A helical protein surface that mixes exposed phenylalanines with charged and polar side chains poses a double problem: a binder has to cover the aromatic rings without leaving their polar neighbors buried and unpaired. Such a site on triosephosphate isomerase from Chloroflexota was the target for the nanobody considered here. All structures and effects were computed, and none was measured by experiment.

Target sequence: MTIYIFGNWKMNLTADESVSLAANIQEQTNTIPEIDVCISVFPALPNIYPVYDAINGGNILIGAQNIHTEISGSFTGETSVAMLDGVCAYLLVGHSERRALFQESNANINSKIALAIDFNIRPVLCVGELDYEDNPGVSPDSILSSQLNEALHGLPASKITEILFAYEPLSAIGTGTPMSPELVDRKLKFIKETVAFKSGSTIASKDVAVMYGGSVTPDNATSYLGLKSVDGLLVGGASLVADSFIEICHLAGN

Starting nanobody: ELQLVESGGGLVQAGGSLTVSCAASGRISSIVIMGWSRQAPGKERELVAVISSDGGISYADTVKGRFTISRDNAKNTLYLQMNSLKPEDTAMYYCAALLSSSDPKTYWGQGTQVTVSG

The two are predicted to dock like this:
């Protein structure tokens, strides 16, 4: 089965730095069979085309961190999915930072998912109970299930099969204690079961691809990659460090 | 162990109404989501209606406005009230429940047949 290793660069790197990092990753990972490991980077919007020009035709794919819900119009400053057609393979939707800082709603996420699929761009739907303390009396599982239900609302099984999922762990859920790999595995299985349930079980839970989006380093990557329910890693800060991200890709390949 | 038992299916004329029910027993306190799915002969299973433990409800577009999902917590029973039935609503109706992430598994009932004639 293919393991997904996705690097979210967030609002980092100049164009030259982005090109250098992407080229270095490609050069150091081109021996990993693409059937075994799918590698994608997610540059900041201004850096997407410089990176594409530098690495197109190799093993590294490109994703976008966001789009607007409309294809075009009077939306000064926004980026349309149509502007990314033929360049981006993936799109992040519902990342915790966008939910928290830019008030990305589940309805907006649902619209972005549908739009991306129509342009053959696979959405990566981020879910997590990161705002649990703002919802007293609601269980963390209910927060996850609500995010999934609302984001997938009205989508047929044929579109749901195009979606990749990423779990952003609740780092402060009631204890301040990091989740064990065992608990992470159960959370990812819960996400798979919820998605399968939402499809009317047309999609088997084992066929739902879910990535772990917590803090990943070369030192801990194998603890998560060895989990039955983990299909990949959505890597943040470590994806900005070439040696670290390259090592994570090679660990996924063995 | 969670168990789900559907009942109330049968033959009904087009334009009529029918209620199916699903009695839950066992680990009912762990249920996060319940719902109804249906499968017509030769077709894929289709989600019909969902109710979450917080009371959130959603419906498939094909049944919206005609079907009502409800849950009676005192009786541990899920209901699907089906009004304005059409021949295309003919299917085996399955109750399903998803438990919490401490035991993340979907449980299914055996199904109850609903047949809409005319």
């Amino acid at each position: 089965m293919t393991i997904y290793i996705f690097g979210n660069w967030k609002m980092n790197l100049t164009a030259d730095e982005s090109v250098s990092l992407a080229a270095n990753i490609q050069e150091q990972t081109n021996t990993i069979p693409e059937i075994d490991v799918c590698i994608s980077v997610f540059p900041a919007l201004p850096n997407i085309y410089p990176v594409y020009d530098a690495i197109n035709g190799g093993n590294i794919l490109i994703g976008a961190q966001n789009i607007h819900t409309e294809i075009s119009g009077s939306f000064t400053g926004e980026t349309s999915v149509a502007m990314l057609d033929g360049v981006c393979a993936y799109l992040l939707v519902g990342h915790s930072e966008r939910r928290a800082l830019f008030q990305e709603s589940n309805a907006n996420i649902n619209s972005k998912i549908a739009l991306a699929i129509d342009f053959n761009i696979r959405p990566v739907l981020c879910v997590g109970e990161l705002d649990y303390e703002d919802n007293p009396g609601v269980s963390p599982d209910s927060i996850l299930s609500s995010q999934l239900n609302e984001a997938l609302h009205g989508l047929p099984a044929s579109k749901i099969t195009e979606i990749l999922f990423a779990y952003e762990p609740l780092s402060a859920i009631g204890t301040g204690t990091p989740m064990s790999p065992e608990l992470v595995d159960r959370k990812l299985k819960f996400i798979k079961e919820t998605v399968a349930f939402k499809s009317g079980s047309t999609i088997a839970s084992k066929d739902v691809a879910v990535m772990y989006g917590g803090s990943v380093t070369p030192d801990n990557a194998t603890s998560y990659l060895g989990l039955k329910s983990v299909d990949g890693l959505l890597v943040g800060g470590a994806s900005l460090v070439a040696d670290s991200f390259i090592e994570i890709c090679h660990l996924a390949g063995n | 162990e969670l168990q789900l038992v559907e009942s109330g299916g049968g033959l009904v004329q087009a334009g009529g109404s029918l209620t199916v029910s699903c009695a839950a027993s066992g680990r009912i306190s762990s249920i996060v989501i319940m719902g109804w799915s249906r499968q017509a002969p030769g077709k894929e299973r289709e989600l019909v209606a969902v109710i979450s433990s917080d009371g959130g409800i959603s419906y498939a577009d094909t049944v919206k406005g005609r079907f009502t999902i409800s849950r009676d917590n005192a009786k541990n029973t899920l209901y699907l009230q089906m009004n304005s039935l059409k021949p295309e609503d003919t299917a085996m109706y399955y109750c399903a429940a998803l438990l919490s992430s401490s035991d993340p598994k979907t449980y299914w009932g055996q199904g109850t047949q609903v047949t809409v004639s005319g």

Residues are numbered sequentially along each chain, not by an antibody scheme, and belong to the nanobody unless assigned to the target. Each design was made from, and compared with, the best one so far, called the template.

The first design had tyrosine in place of Leu98, in CDR3, and predicted affinity decreased sharply. Leucine had nestled among the target's Phe190, Glu193, Thr194 and Phe197. The variant could not be placed reliably on the target, so its contacts were unknown, but a longer, rigid, hydroxyl-bearing side chain probably did not fit the space that leucine filled.

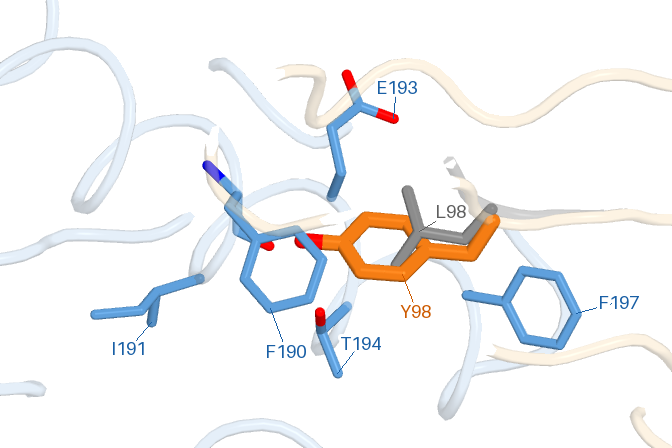
Tyrosine (orange) in place of Leu98 (gray), laid onto the template's pose, with target residues in blue, including Phe190, Thr194 and Phe197. Throughout, dashed lines are the polar contacts of just the one model drawn; a bond that most other predictions lack is treated as absent in the text.

With glutamate in place of Ser102, in CDR3, the predicted effect was positive. Both side chains only grazed target Arg186, although a negative charge near that arginine may have supplied some attraction. Elsewhere, Leu47 met target Phe197, Trp108 met target Gly200 and Asp61 formed a hydrogen bond to target His153, while Ser53 lost its bond to target Ser142. This design became the template.

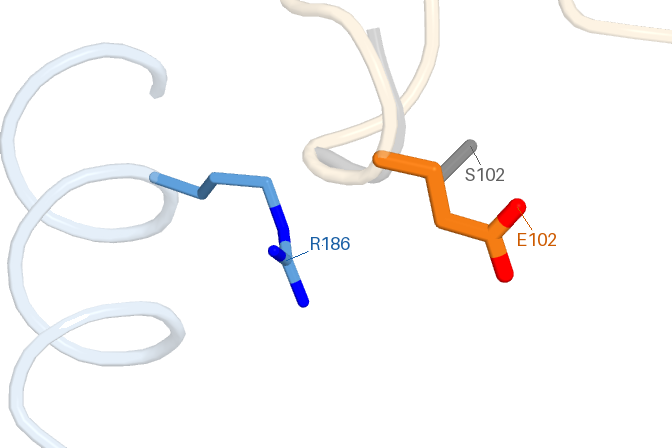
Glutamate in place of Ser102, beside target Arg186.

Leucine in place of Pro104, also in CDR3, was computed to be strongly unfavorable. Like proline, it lay against the target's Lys189 and Phe190, but Leu47 parted from target Phe197 and Trp108 lost a hydrogen bond to target Ser201. Proline restricts the backbone, so its contribution may have been to hold the loop in shape.

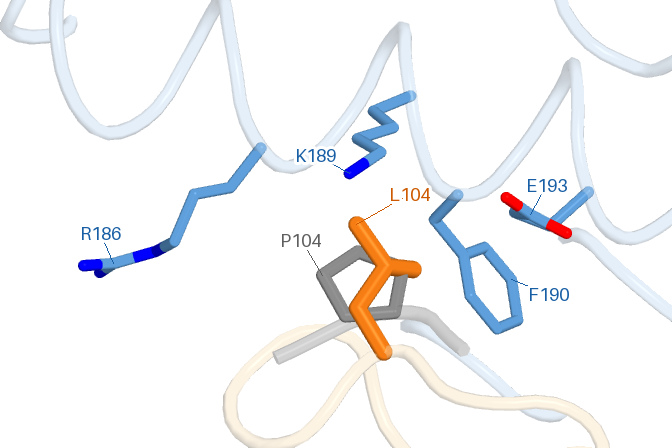
Leucine in place of Pro104, with target Arg186, Lys189, Phe190 and Glu193.

The next design combined valine in place of Ser100, leucine in place of Ser101 and tyrosine in place of Thr106, and the predicted effect was strongly negative. In the template, Ser100 had been marginal to the interface, but Ser101 had hydrogen-bonded to target Asp141, and Thr106 had bonded to target Glu193 while touching target Phe197. No dependable model of the new complex emerged. Added bulk or lost hydrogen bonds in CDR3 could have been responsible, and no single replacement could be blamed.

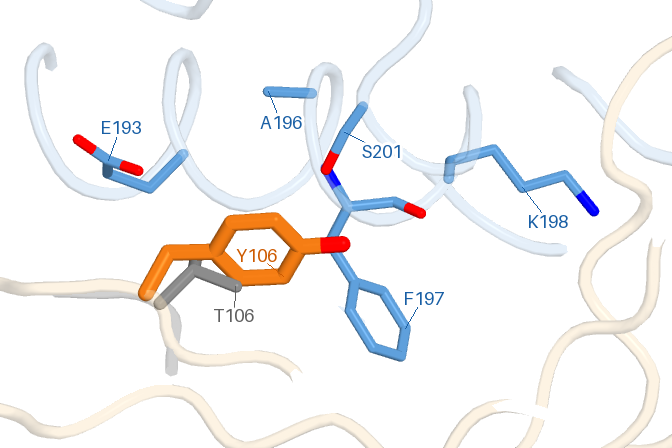
Tyrosine in place of Thr106, with target residues including Glu193, Phe197 and Ser201.

Serine in place of Pro104 decreased predicted affinity. Serine kept the contact with target Phe190 but not that with target Lys189. Ser53 regained its hydrogen bond, while Leu47 and Asp61 lost their contacts with target Phe197 and His153, respectively. That both a small polar residue and a larger nonpolar one fell short supported a role for the proline ring itself.

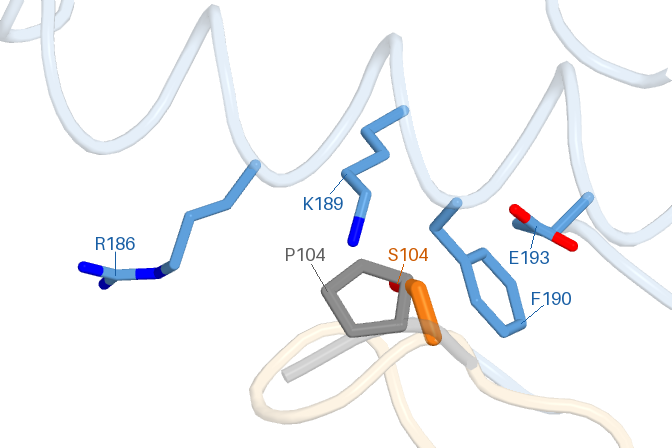
Serine in place of Pro104, near target Arg186, Lys189, Phe190 and Glu193.

Methionine in place of Ala97, near the start of CDR3, was computed to be unfavorable. Neither residue did more than brush target Phe197. Farther along the loop, however, Ser101 exchanged its hydrogen bonds to target Asp141 for a backbone bond to target Arg186, and Asp61 separated from target His153. The cost thus appeared to be indirect, and gains at Ser53 and Ser100 did not offset it.

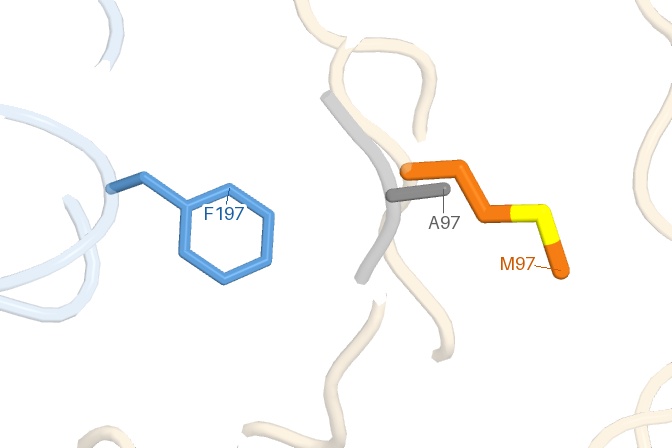
Methionine in place of Ala97, with target Phe197.

Predicted affinity increased with aspartate in place of Ser58, in CDR2. Serine had hydrogen-bonded to target Asn149, whereas aspartate bonded to target His153 and formed a salt bridge with target Lys198. A carboxylate plausibly suited this patch of hydrogen-bond donors and positive charge. Ser53 also recovered its bond to target Ser142, and Asp54 reached target Val138. The template now carried Asp58 and Glu102.

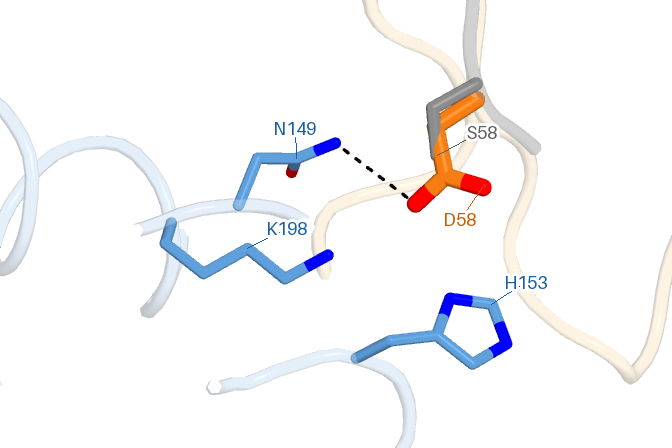
Aspartate in place of Ser58, among target Asn149, His153 and Lys198.

For arginine in place of Ser101, the predicted effect was large and negative. Serine had made side-chain and backbone hydrogen bonds to target Asp141 and rested against target Lys187 and Phe190. Arginine made only a backbone bond to target Arg186, and Glu102 lost a salt bridge that it had formed with that residue in the current template. New interactions, including Ser100 with target Asp141 and Asp103 with target Lys189, did not compensate. The position seemed to call for a small hydrogen-bonding side chain.

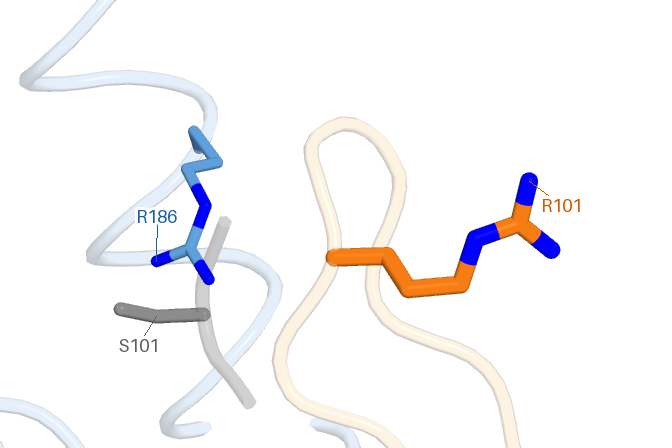
Arginine in place of Ser101 beside target Arg186, with the template laid onto the new pose.

Phenylalanine in place of Ser52, in CDR2, left predicted affinity about the same. Serine had no consistent partner, while the ring lay across the target's Ser145, Ser146 and Asn149. Covering such polar groups may have cost as much in lost hydration as it gained in packing. The template was retained.

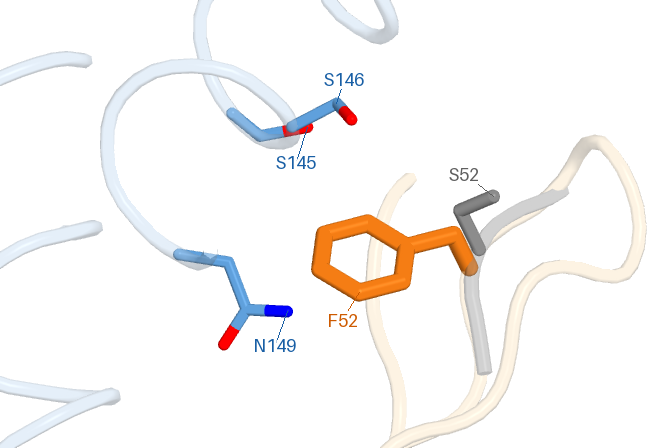
Phenylalanine in place of Ser52, with target Ser145, Ser146 and Asn149.

Isoleucine in place of Ala96, at the base of CDR3, was computed to be unfavorable. Both residues contacted target Phe197, but Arg45 now lost target Gly200 and Asp61 lost target His153. The branched side chain may have held the framework slightly away from the surface.

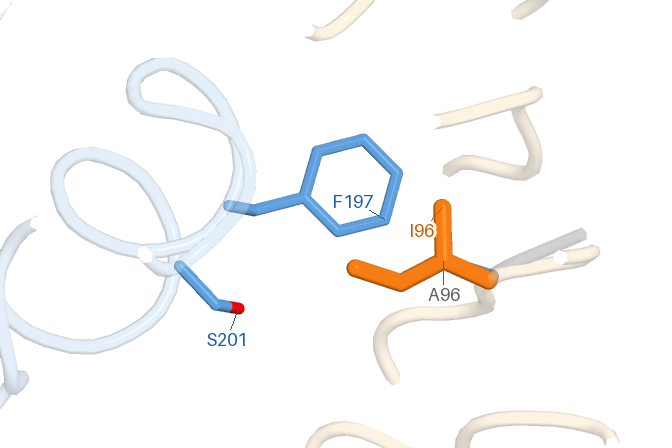
Isoleucine in place of Ala96, near target Phe197 and Ser201.

Another design had alanine in place of Ile33, phenylalanine in place of Ser52 and valine in place of Thr106, and predicted affinity increased. In CDR1, alanine kept isoleucine's contact with target Phe197 but gave up target Ser145, which Phe52 covered along with target Ser146 and Asn149. Valine, similar in shape to threonine, stayed against target Phe197 and traded the hydrogen bond to target Glu193 for packing. Val50 also reached target Phe197, and Pro104 reached target Glu193.

The gain came despite the loss of the Asp58 and Glu102 salt bridges and of Asp54's contact with target Val138. A more nonpolar enclosure of target Phe197 was one possible cause, and room for Phe52 beside the smaller Ala33 was another. Phe52 alone had been neutral and the other replacements were not tested singly, so the credit belonged to the set, which passed into the template.

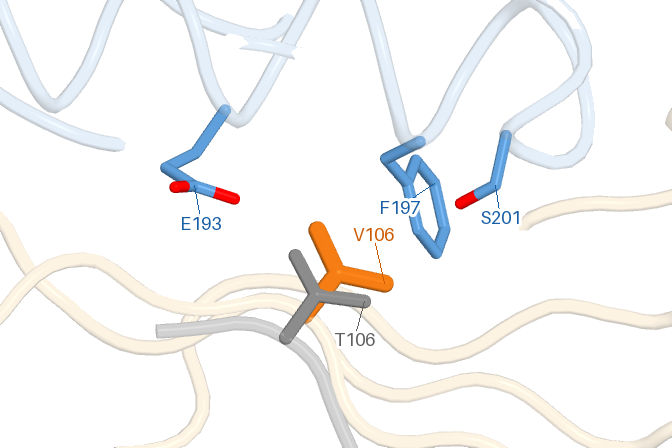
Valine in place of Thr106, with target Glu193, Phe197 and Ser201.

Aspartate in place of Glu102 was computed to be neutral. Either acid made only glancing contact with target Arg186, suggesting that side-chain length mattered little there. Glutamate was kept.

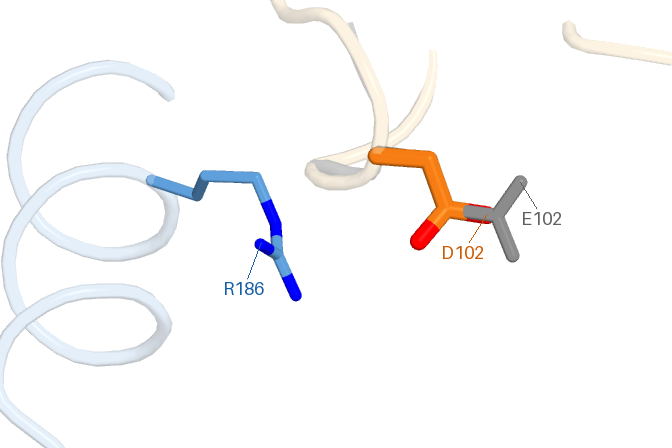
Aspartate in place of Glu102, beside target Arg186.

With asparagine in place of Ser30, in CDR1, the predicted effect was negligible. Neither residue engaged the target steadily, and the loss of Pro104's contact with target Glu193 carried no evident cost. The replacement was not adopted.

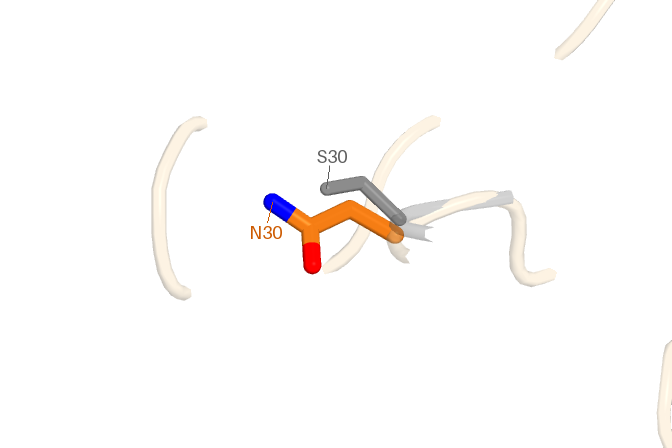
Asparagine in place of Ser30, with no target residue close enough to be drawn.

Tyrosine in place of Ala97 left predicted affinity essentially unchanged, and alanine stayed. Both merely skimmed target Phe197. Pro104 exchanged target Glu193 for target Arg186, and Trp108 lost its hydrogen bond to target Ser201. Tolerance of so large a residue, although in a different template, argued against bulk alone as the explanation for the methionine result.

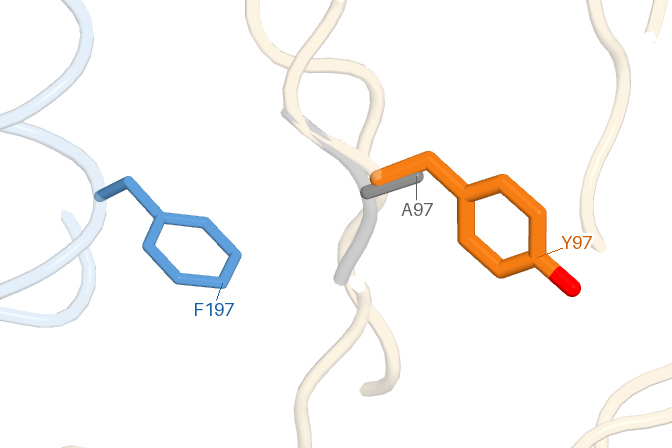
Tyrosine in place of Ala97, with target Phe197.

Tryptophan in place of Met34, in CDR1, had no appreciable predicted effect and was not carried forward. Old and new side chains scarcely reached target Phe197. Asp54 gained contacts with target Val138 and Ser142 while Asp58 lost its bond to target His153, changes that may have balanced.

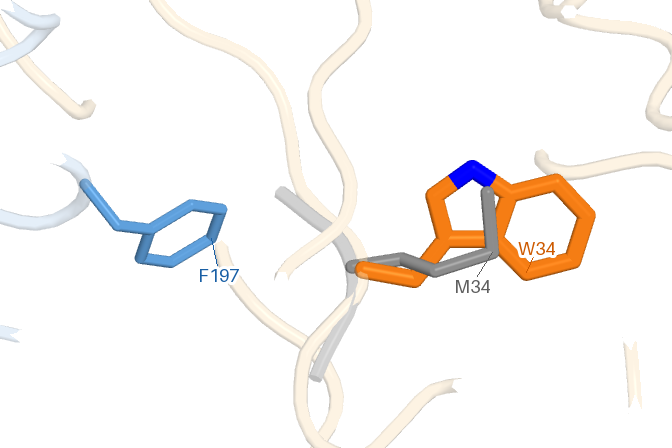
Tryptophan in place of Met34, with target Phe197.

The best design overall therefore carried Ala33, Phe52, Asp58, Glu102 and Val106. Its predicted affinity was far above that of the starting nanobody, and its interface was modelled with confidence.

Final nanobody: ELQLVESGGGLVQAGGSLTVSCAASGRISSIVAMGWSRQAPGKERELVAVIFSDGGIDYADTVKGRFTISRDNAKNTLYLQMNSLKPEDTAMYYCAALLSSEDPKVYWGQGTQVTVSG

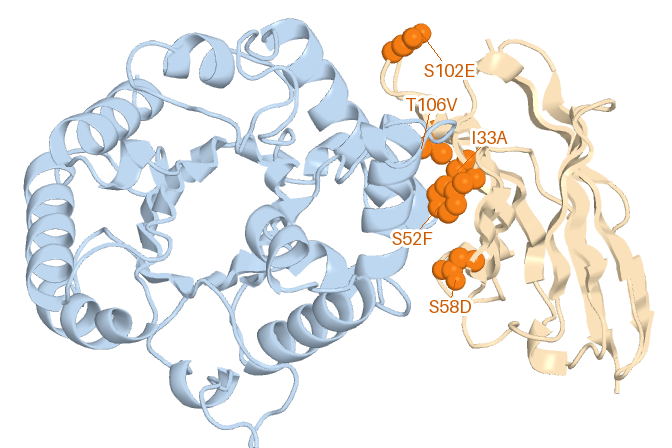
The final complex, with the target in pale blue, the nanobody in pale orange and the side chains that differ from the start as orange spheres.

The predictions favored compact nonpolar side chains around the target's Phe190 and Phe197. Leu98 touched both rings, Val32 and Pro104 covered the first, and Ala33, Leu47, Val50, Ala96 and Val106 surrounded the second. At the rim they favored polar partners: serine at 101 for target Asp141, aspartate at 58 for target Asn149 and His153, and an acid at 102 near target Arg186. An aromatic residue at 52 was part of a gain only in company with Ala33 and Val106, while positions 30 and 34 were indifferent to the replacements tried. The predictions argued against enlarging the residues at 96, 98 or 101, putting methionine at 97, or giving up the proline at 104.